# Design review of a minibinder against a DUF2007 domain-containing protein

The target is a DUF2007 domain-containing protein from Bacteroidota.

Target sequence: MTQAWFLLFRTSDFTKASIIKGMLEENRIRVVLLNKRDSSYLNFGDVELYVPAHLKDIARHLMDNTLMN

Starting binder: PLSPEELERQRKLDELYGIMKNMLRNYKRGKISESILASAFRPVFRFIENNLPDFSEEEMERFLRRVFPDDEDLRLGRSLYRRYIDFVRRNQ

Backbone model:
């Protein structure tokens, strides 16, 4: 892995991805959003969020506790 | 009948509503602090500002009442919105 990035979250919901990205960035976690809609059929796997791999556990914990059940 | 623009507006608000309800639920369960809740709400308010043109104070009040159905929760929601507005004004 040349950039040491971790795939944190994949969704077809751009609004949700945008909010997750913004929330992580407010907590000083760098996030890269990749929009893969050009290659997607029926929108599955459209938007991906990546975080630095060394922050994966803290990013997953924050996302899960803030936005998940 | 709703225009295509108004239908898209309502769809976005429904998505944001679901997201904010999950955040509030997790706060009330003690999974996140009020500080984290505030930081999580700021992107939502920013999204509304950037993606829902001419979103009025009356519309914001109705949206907050939908997310925060009792008076105590609504006071919290209003407080978080005022903090966002104050933050935005300080950076102008």
């Amino acid at each position: 892995m040349t950039q040491a990035w971790f795939l944190l979250f994949r969704t077809s919901d751009f609004t949700k991805a945008s909010i997750i990205k913004g929330m992580l960035e407010e907590n000083r976690i760098r996030v890269v959003l990749l929009n893969k809609r050009d290659s997607s059929y029926l929108n599955f796997g459209d938007v991906e969020l990546y975080v630095p791999a060394h922050l994966k556990d803290i990013a997953r914990h924050l996302m899960d506790n803030t936005l998940m059940n | 009948p709703l225009s295509p623009e108004e239908l898209e507006r309502q769809r976005k608000l429904d998505e944001l509503y679901g997201i904010m309800k999950n955040m509030l639920r997790n706060y009330k369960r003690g999974k996140i602090s009020e500080s984290i809740l505030a930081s999580a709400f700021r992107p939502v308010f920013r999204f509304i500002e950037n993606n829902l043109p001419d979103f009025s104070e009356e519309e914001m009040e109705r949206f907050l009442r939908r997310v925060f159905p009792d008076d105590e929760d609504l006071r919290l929601g209003r407080s978080l919105y005022r903090r966002y507005i104050d933050f935005v004004r300080r950076n102008q």

Every structure and every effect on binding described here comes from computation, not experiment.

Mutant 1. The binder changes M to I at position 23, in helix 1, where methionine rests against target L67. With this mutation, the complex is predicted to be more stable. Isoleucine keeps L67 and adds target T66, although binder L16 loses its packing on target I19. A branched, less flexible side chain probably fits this patch more snugly. This becomes the best design so far.

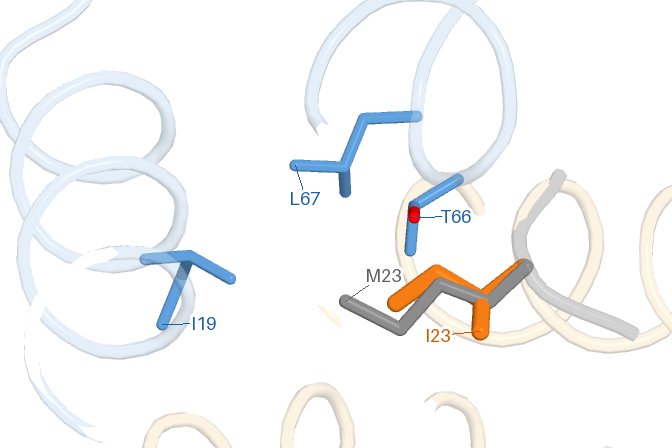
M to I at position 23 beside target I19, T66 and L67, with the old side chain gray, the new one orange and target residues blue. These views use one predicted model apiece and draw its polar contacts as dashes; the description keeps to bonds found in a majority of the models.

Mutant 2. The mutation is P to R at position 43, in helix 2, where proline lies against target I19 and G22. Checked in silico, it looks like a large downgrade. No reliable binding arrangement emerges. The target's helix comes close at G22, probably leaving too little room for a long, charged side chain.

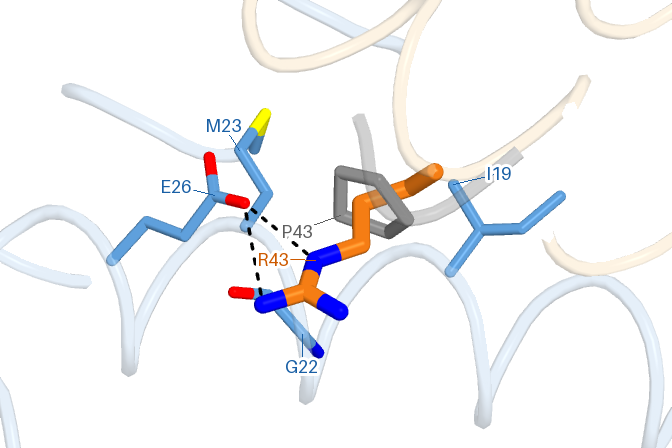
P to R at position 43, with target I19, G22, M23 and E26.

Mutant 3. The mutation is S to Y at position 39, in helix 2, where serine touches target E26 and hydrogen-bonds to target N27. If tyrosine is built in, the target is expected to find the binder a far looser partner. The binder cannot be placed with confidence, perhaps because the ring crowds a closely fitted spot.

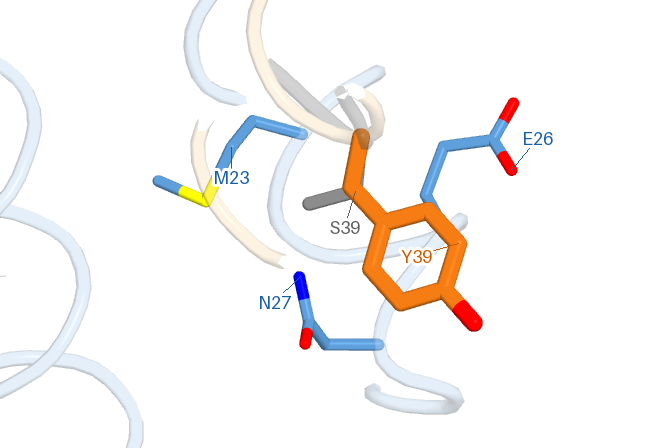
S to Y at position 39, with target M23, E26 and N27.

Mutant 4. Helix 2 takes A to G at position 40 and F to W at position 47. The alanine contacts target M23, and the phenylalanine target T15. In this binder, the pair leaves predicted binding about the same. Glycine only grazes target I19 and M23, while tryptophan covers T15 and I19. Binder I36 gains target T66, and binder N22 loses its hydrogen bond to the target L67 backbone. Gains and losses may cancel, and neither mutation is kept.

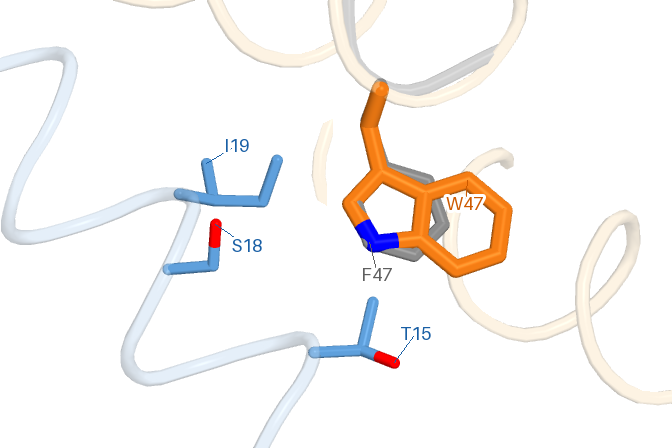
F to W at position 47, with target T15, S18 and I19.

Mutant 5. The mutation is A to I at position 40, where alanine sits against target M23. Assuming the binder acquires it, the modelled complex is far less stable. Isoleucine reaches target M23 and T66, and binder L16 and F47 gain some packing. However, binder I23 loses target L67, and binder N26 loses both its packing on target N65 and its hydrogen bond to the target T66 backbone. The added bulk seems to push helix 1 off the target's C-terminal end.

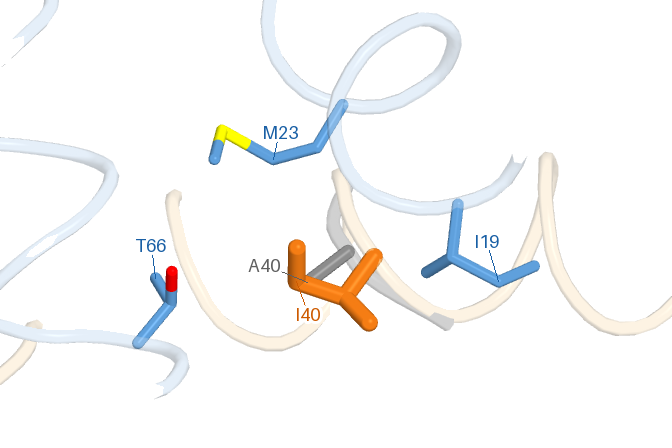
A to I at position 40, with target I19, M23 and T66.

Mutant 6. Helix 1 takes L to F at position 16 and N to D at position 26. The leucine only brushes target T15 and I19. The asparagine packs on target N65 and hydrogen-bonds to the backbone of N65, T66 and M68. In silico, the pair looks like a large downgrade, and no dependable complex forms. Aspartate cannot donate side-chain hydrogen bonds to backbone carbonyls as asparagine can, but the phenylalanine could also be responsible.

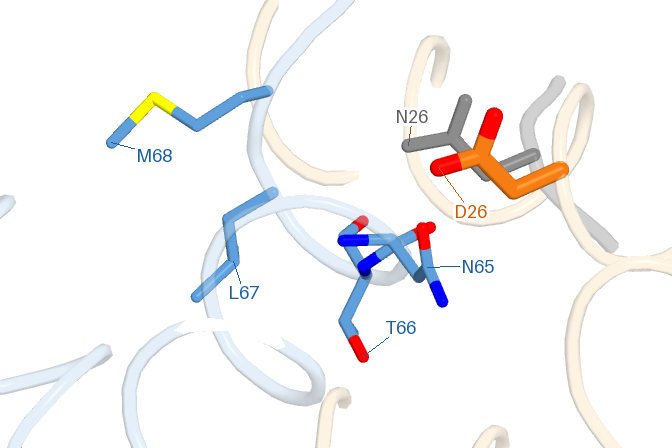
N to D at position 26, laid onto the earlier design's pose, with target N65, T66, L67 and M68.

Mutant 7. The mutations are S to M at position 39 and F to I at position 47. The serine meets target E26 and N27, and the phenylalanine lies on target T15. With both in place, the target is expected to find a far looser partner. The binder's position is uncertain. Crowding at 39 and loss of the broad ring at 47 are both plausible causes.

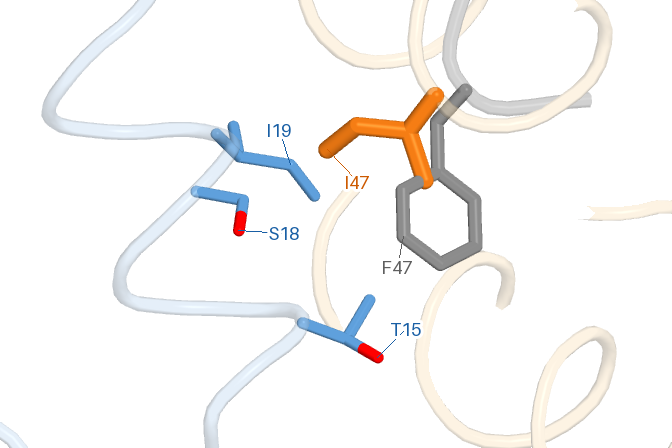
F to I at position 47, with target T15, S18 and I19.

Mutant 8. The mutation is S to D at position 39, replacing the hydroxyl beside target E26 and N27. In this binder, it sharply reduces predicted binding, and the model settles on no trustworthy arrangement. Aspartate would put a negative charge next to E26. It is also larger than serine, like tyrosine and methionine, so size may be the shared problem.

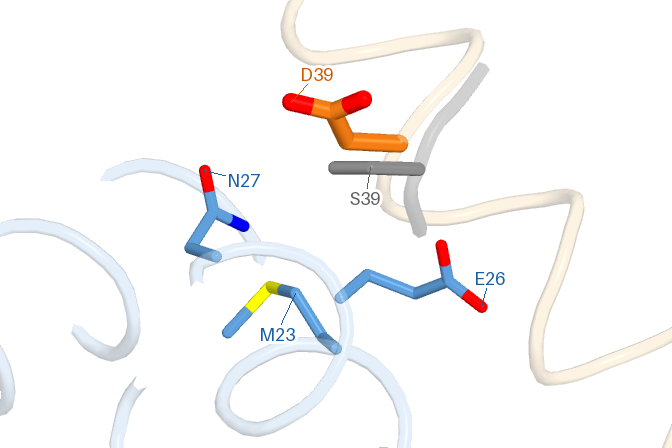
S to D at position 39, with target M23, E26 and N27.

Mutant 9. The mutation is E to D at position 15, in helix 1. Glutamate packs on and hydrogen-bonds to target T15, near the like charge of target D13. Assuming the binder acquires aspartate, the complex is predicted to be less stable. The hydrogen bond disappears while the like charge stays close, and extra packing by binder L16, I19 and F47 does not compensate. The shorter side chain may lack the reach this site needs.

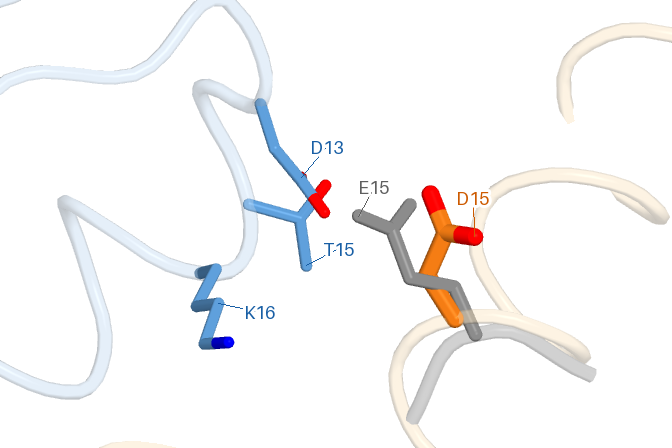
E to D at position 15, with target D13, T15 and K16.

Mutant 10. The mutations are N to M at position 26 and I to H at position 32. The asparagine bonds to the backbone of target N65, T66 and M68, while the isoleucine, in the following loop, rests on N65 and T66. Checked in silico, the pair looks like a large downgrade, with no credible docking. Methionine cannot replace the amide's hydrogen bonds, and histidine is more polar than isoleucine, so either could account for it.

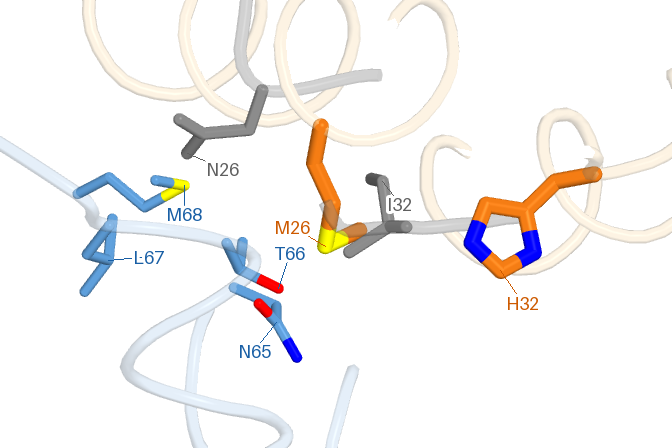
N to M at position 26 and I to H at position 32, with target N65, T66, L67 and M68.

Mutant 11. The mutation is P to A at position 43, where proline contacts target I19 and G22. If alanine is built in, the target is expected to find a tighter partner. Alanine nestles against target G22 and M23, and binder F47 gains target S18, though binder A40 loses target M23. Unlike arginine, a methyl group probably fits the narrow space, and removing proline may also steady helix 2. This becomes the best design so far.

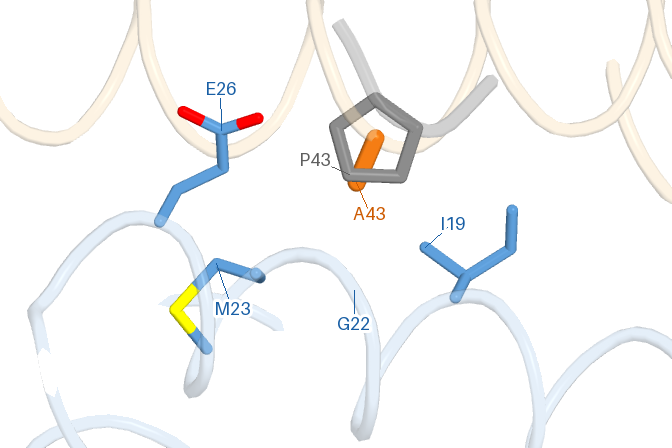
P to A at position 43, with target I19, G22, M23 and E26.

Mutant 12. The mutations are E to D at position 15 and R to F at position 42, in helix 2. The glutamate now packs on target T15 without a hydrogen bond, still near target D13. The arginine packs on target E26 and forms a salt bridge with it. In this binder, the pair reduces predicted binding. Aspartate has the same contacts as glutamate, while phenylalanine keeps the packing but loses the salt bridge. That loss may matter, but aspartate already fared worse alone, so the cost of phenylalanine is unclear.

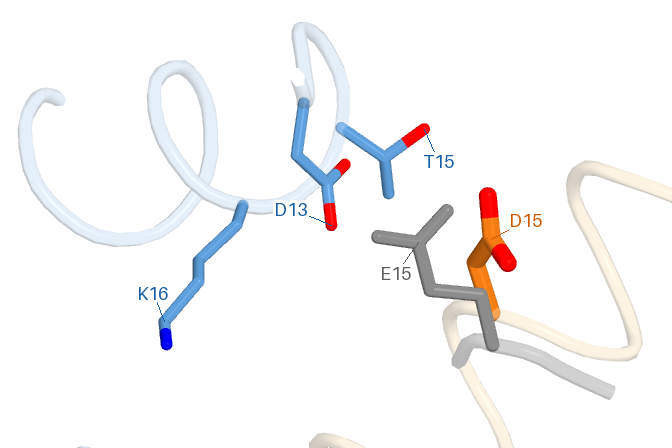
E to D at position 15, with target D13, T15 and K16.

Mutant 13. The mutation is E to K at position 15, reversing the charge beside target D13 and T15. With lysine, the modelled complex is about as stable as before. It packs on both residues and forms a salt bridge with D13, while binder N22 loses its hydrogen bond to the target L67 backbone. The trade may be even, or an exposed salt bridge may be worth little. Glutamate stays.

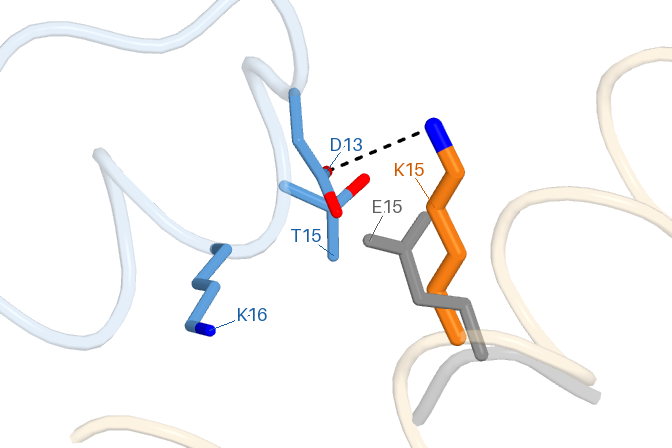
E to K at position 15, with target D13, T15 and K16.

Mutant 14. Helix 2 takes I to L at position 36 and F to I at position 47. I36 contacts target L62 and T66, and F47 spans target T15, S18 and I19. In silico, the pair looks like a large downgrade, and the binder finds no well-defined placement. Both mutants with isoleucine at 47 fare badly, which suggests the ring matters, but each carries a second mutation.

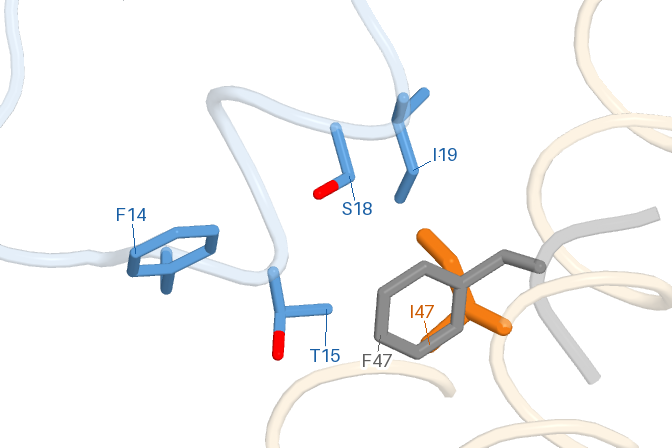
F to I at position 47, with target F14, T15, S18 and I19.

Mutant 15. The mutations are N to T at position 22, in helix 1, and S to G at position 39. The asparagine hydrogen-bonds to the target L67 backbone, and the serine touches target E26 and bonds to N27. If both are built in, the target is expected to find a tighter partner. Threonine packs on L67, and glycine has only fleeting contact with E26. Both hydrogen bonds are therefore dispensable in this combination. Nonpolar contact at 22 or extra room at 39 may explain the gain, but neither is tested alone. This becomes the best design so far.

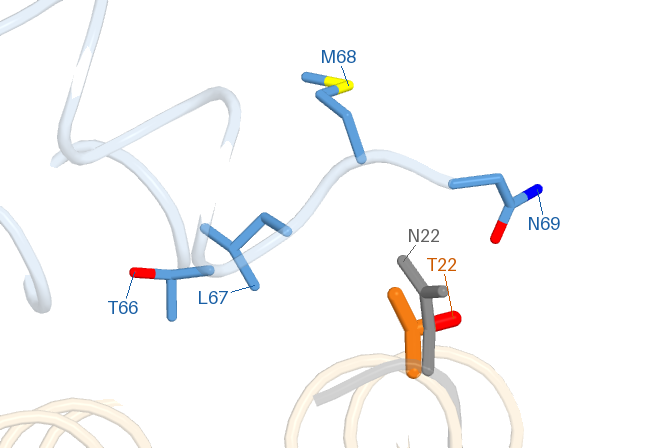
N to T at position 22, with target T66, L67, M68 and N69.

Mutant 16. The mutation is E to D at position 34, a helix 2 residue with no lasting target contact. In this binder, it leaves predicted binding essentially unaltered. Aspartate also stays clear of the target, which probably explains the result, and it is not kept.

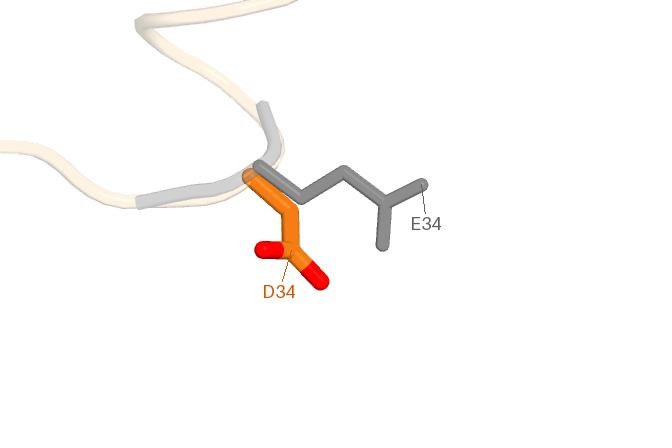
E to D at position 34, with no target residue close enough to draw.

Mutant 17. The mutation is R to E at position 83, in helix 4, where arginine makes no consistent contact with the target. Assuming the binder acquires it, the complex is predicted to be about as stable as before. Glutamate makes none either, so the charge reversal is probably too remote to matter. Arginine stays.

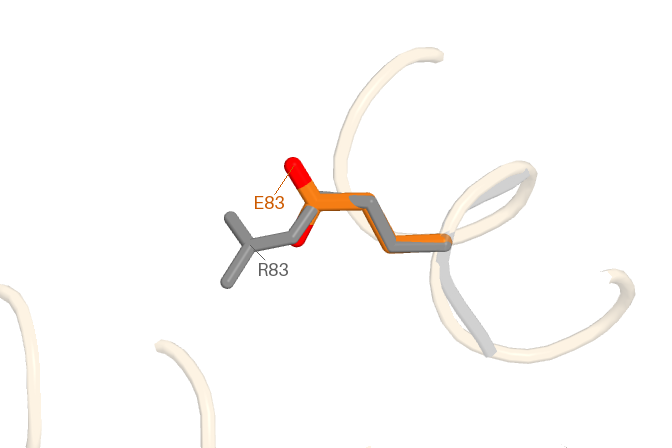
R to E at position 83, with no target residue close enough to draw.

The best design overall is mutant 15, which carries N to T at position 22, M to I at position 23, S to G at position 39 and P to A at position 43. Its interface is modelled with confidence, and it is predicted to bind far better than the starting binder.

Final binder: PLSPEELERQRKLDELYGIMKTILRNYKRGKISESILAGAFRAVFRFIENNLPDFSEEEMERFLRRVFPDDEDLRLGRSLYRRYIDFVRRNQ

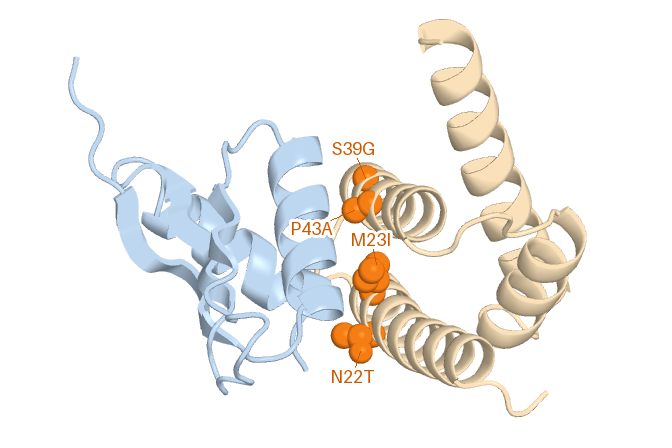
The whole final complex, with the target pale blue, the binder pale orange and side chains that differ from the start as orange spheres.

The predictions favor a binder that fits closely against two parts of this target. Along the target helix from T15 to E26, binder L16, I19 and V44 supply nonpolar packing around target I19, and position 47 appears to need an aromatic ring. Binder positions 39, 40 and 43 favor small residues, with glycine, alanine and alanine in the final design. Binder R42 and R46 offer positive charges to target E26, though their individual value is not established. At binder position 15, long glutamate or lysine does better than aspartate.

At the target's C-terminal end, from N65 to M68, the predictions favor branched side chains, with I23, T22 and I32 providing the binder's packing. Binder N26 supplies an amide for the target backbone and seems worth keeping, although it is only ever replaced alongside another residue. The main things to avoid are bulk at 39, 40 or 43 and an acidic side chain facing target E26. The mutations tried away from the interface, at 34 and 83, offer no predicted gain.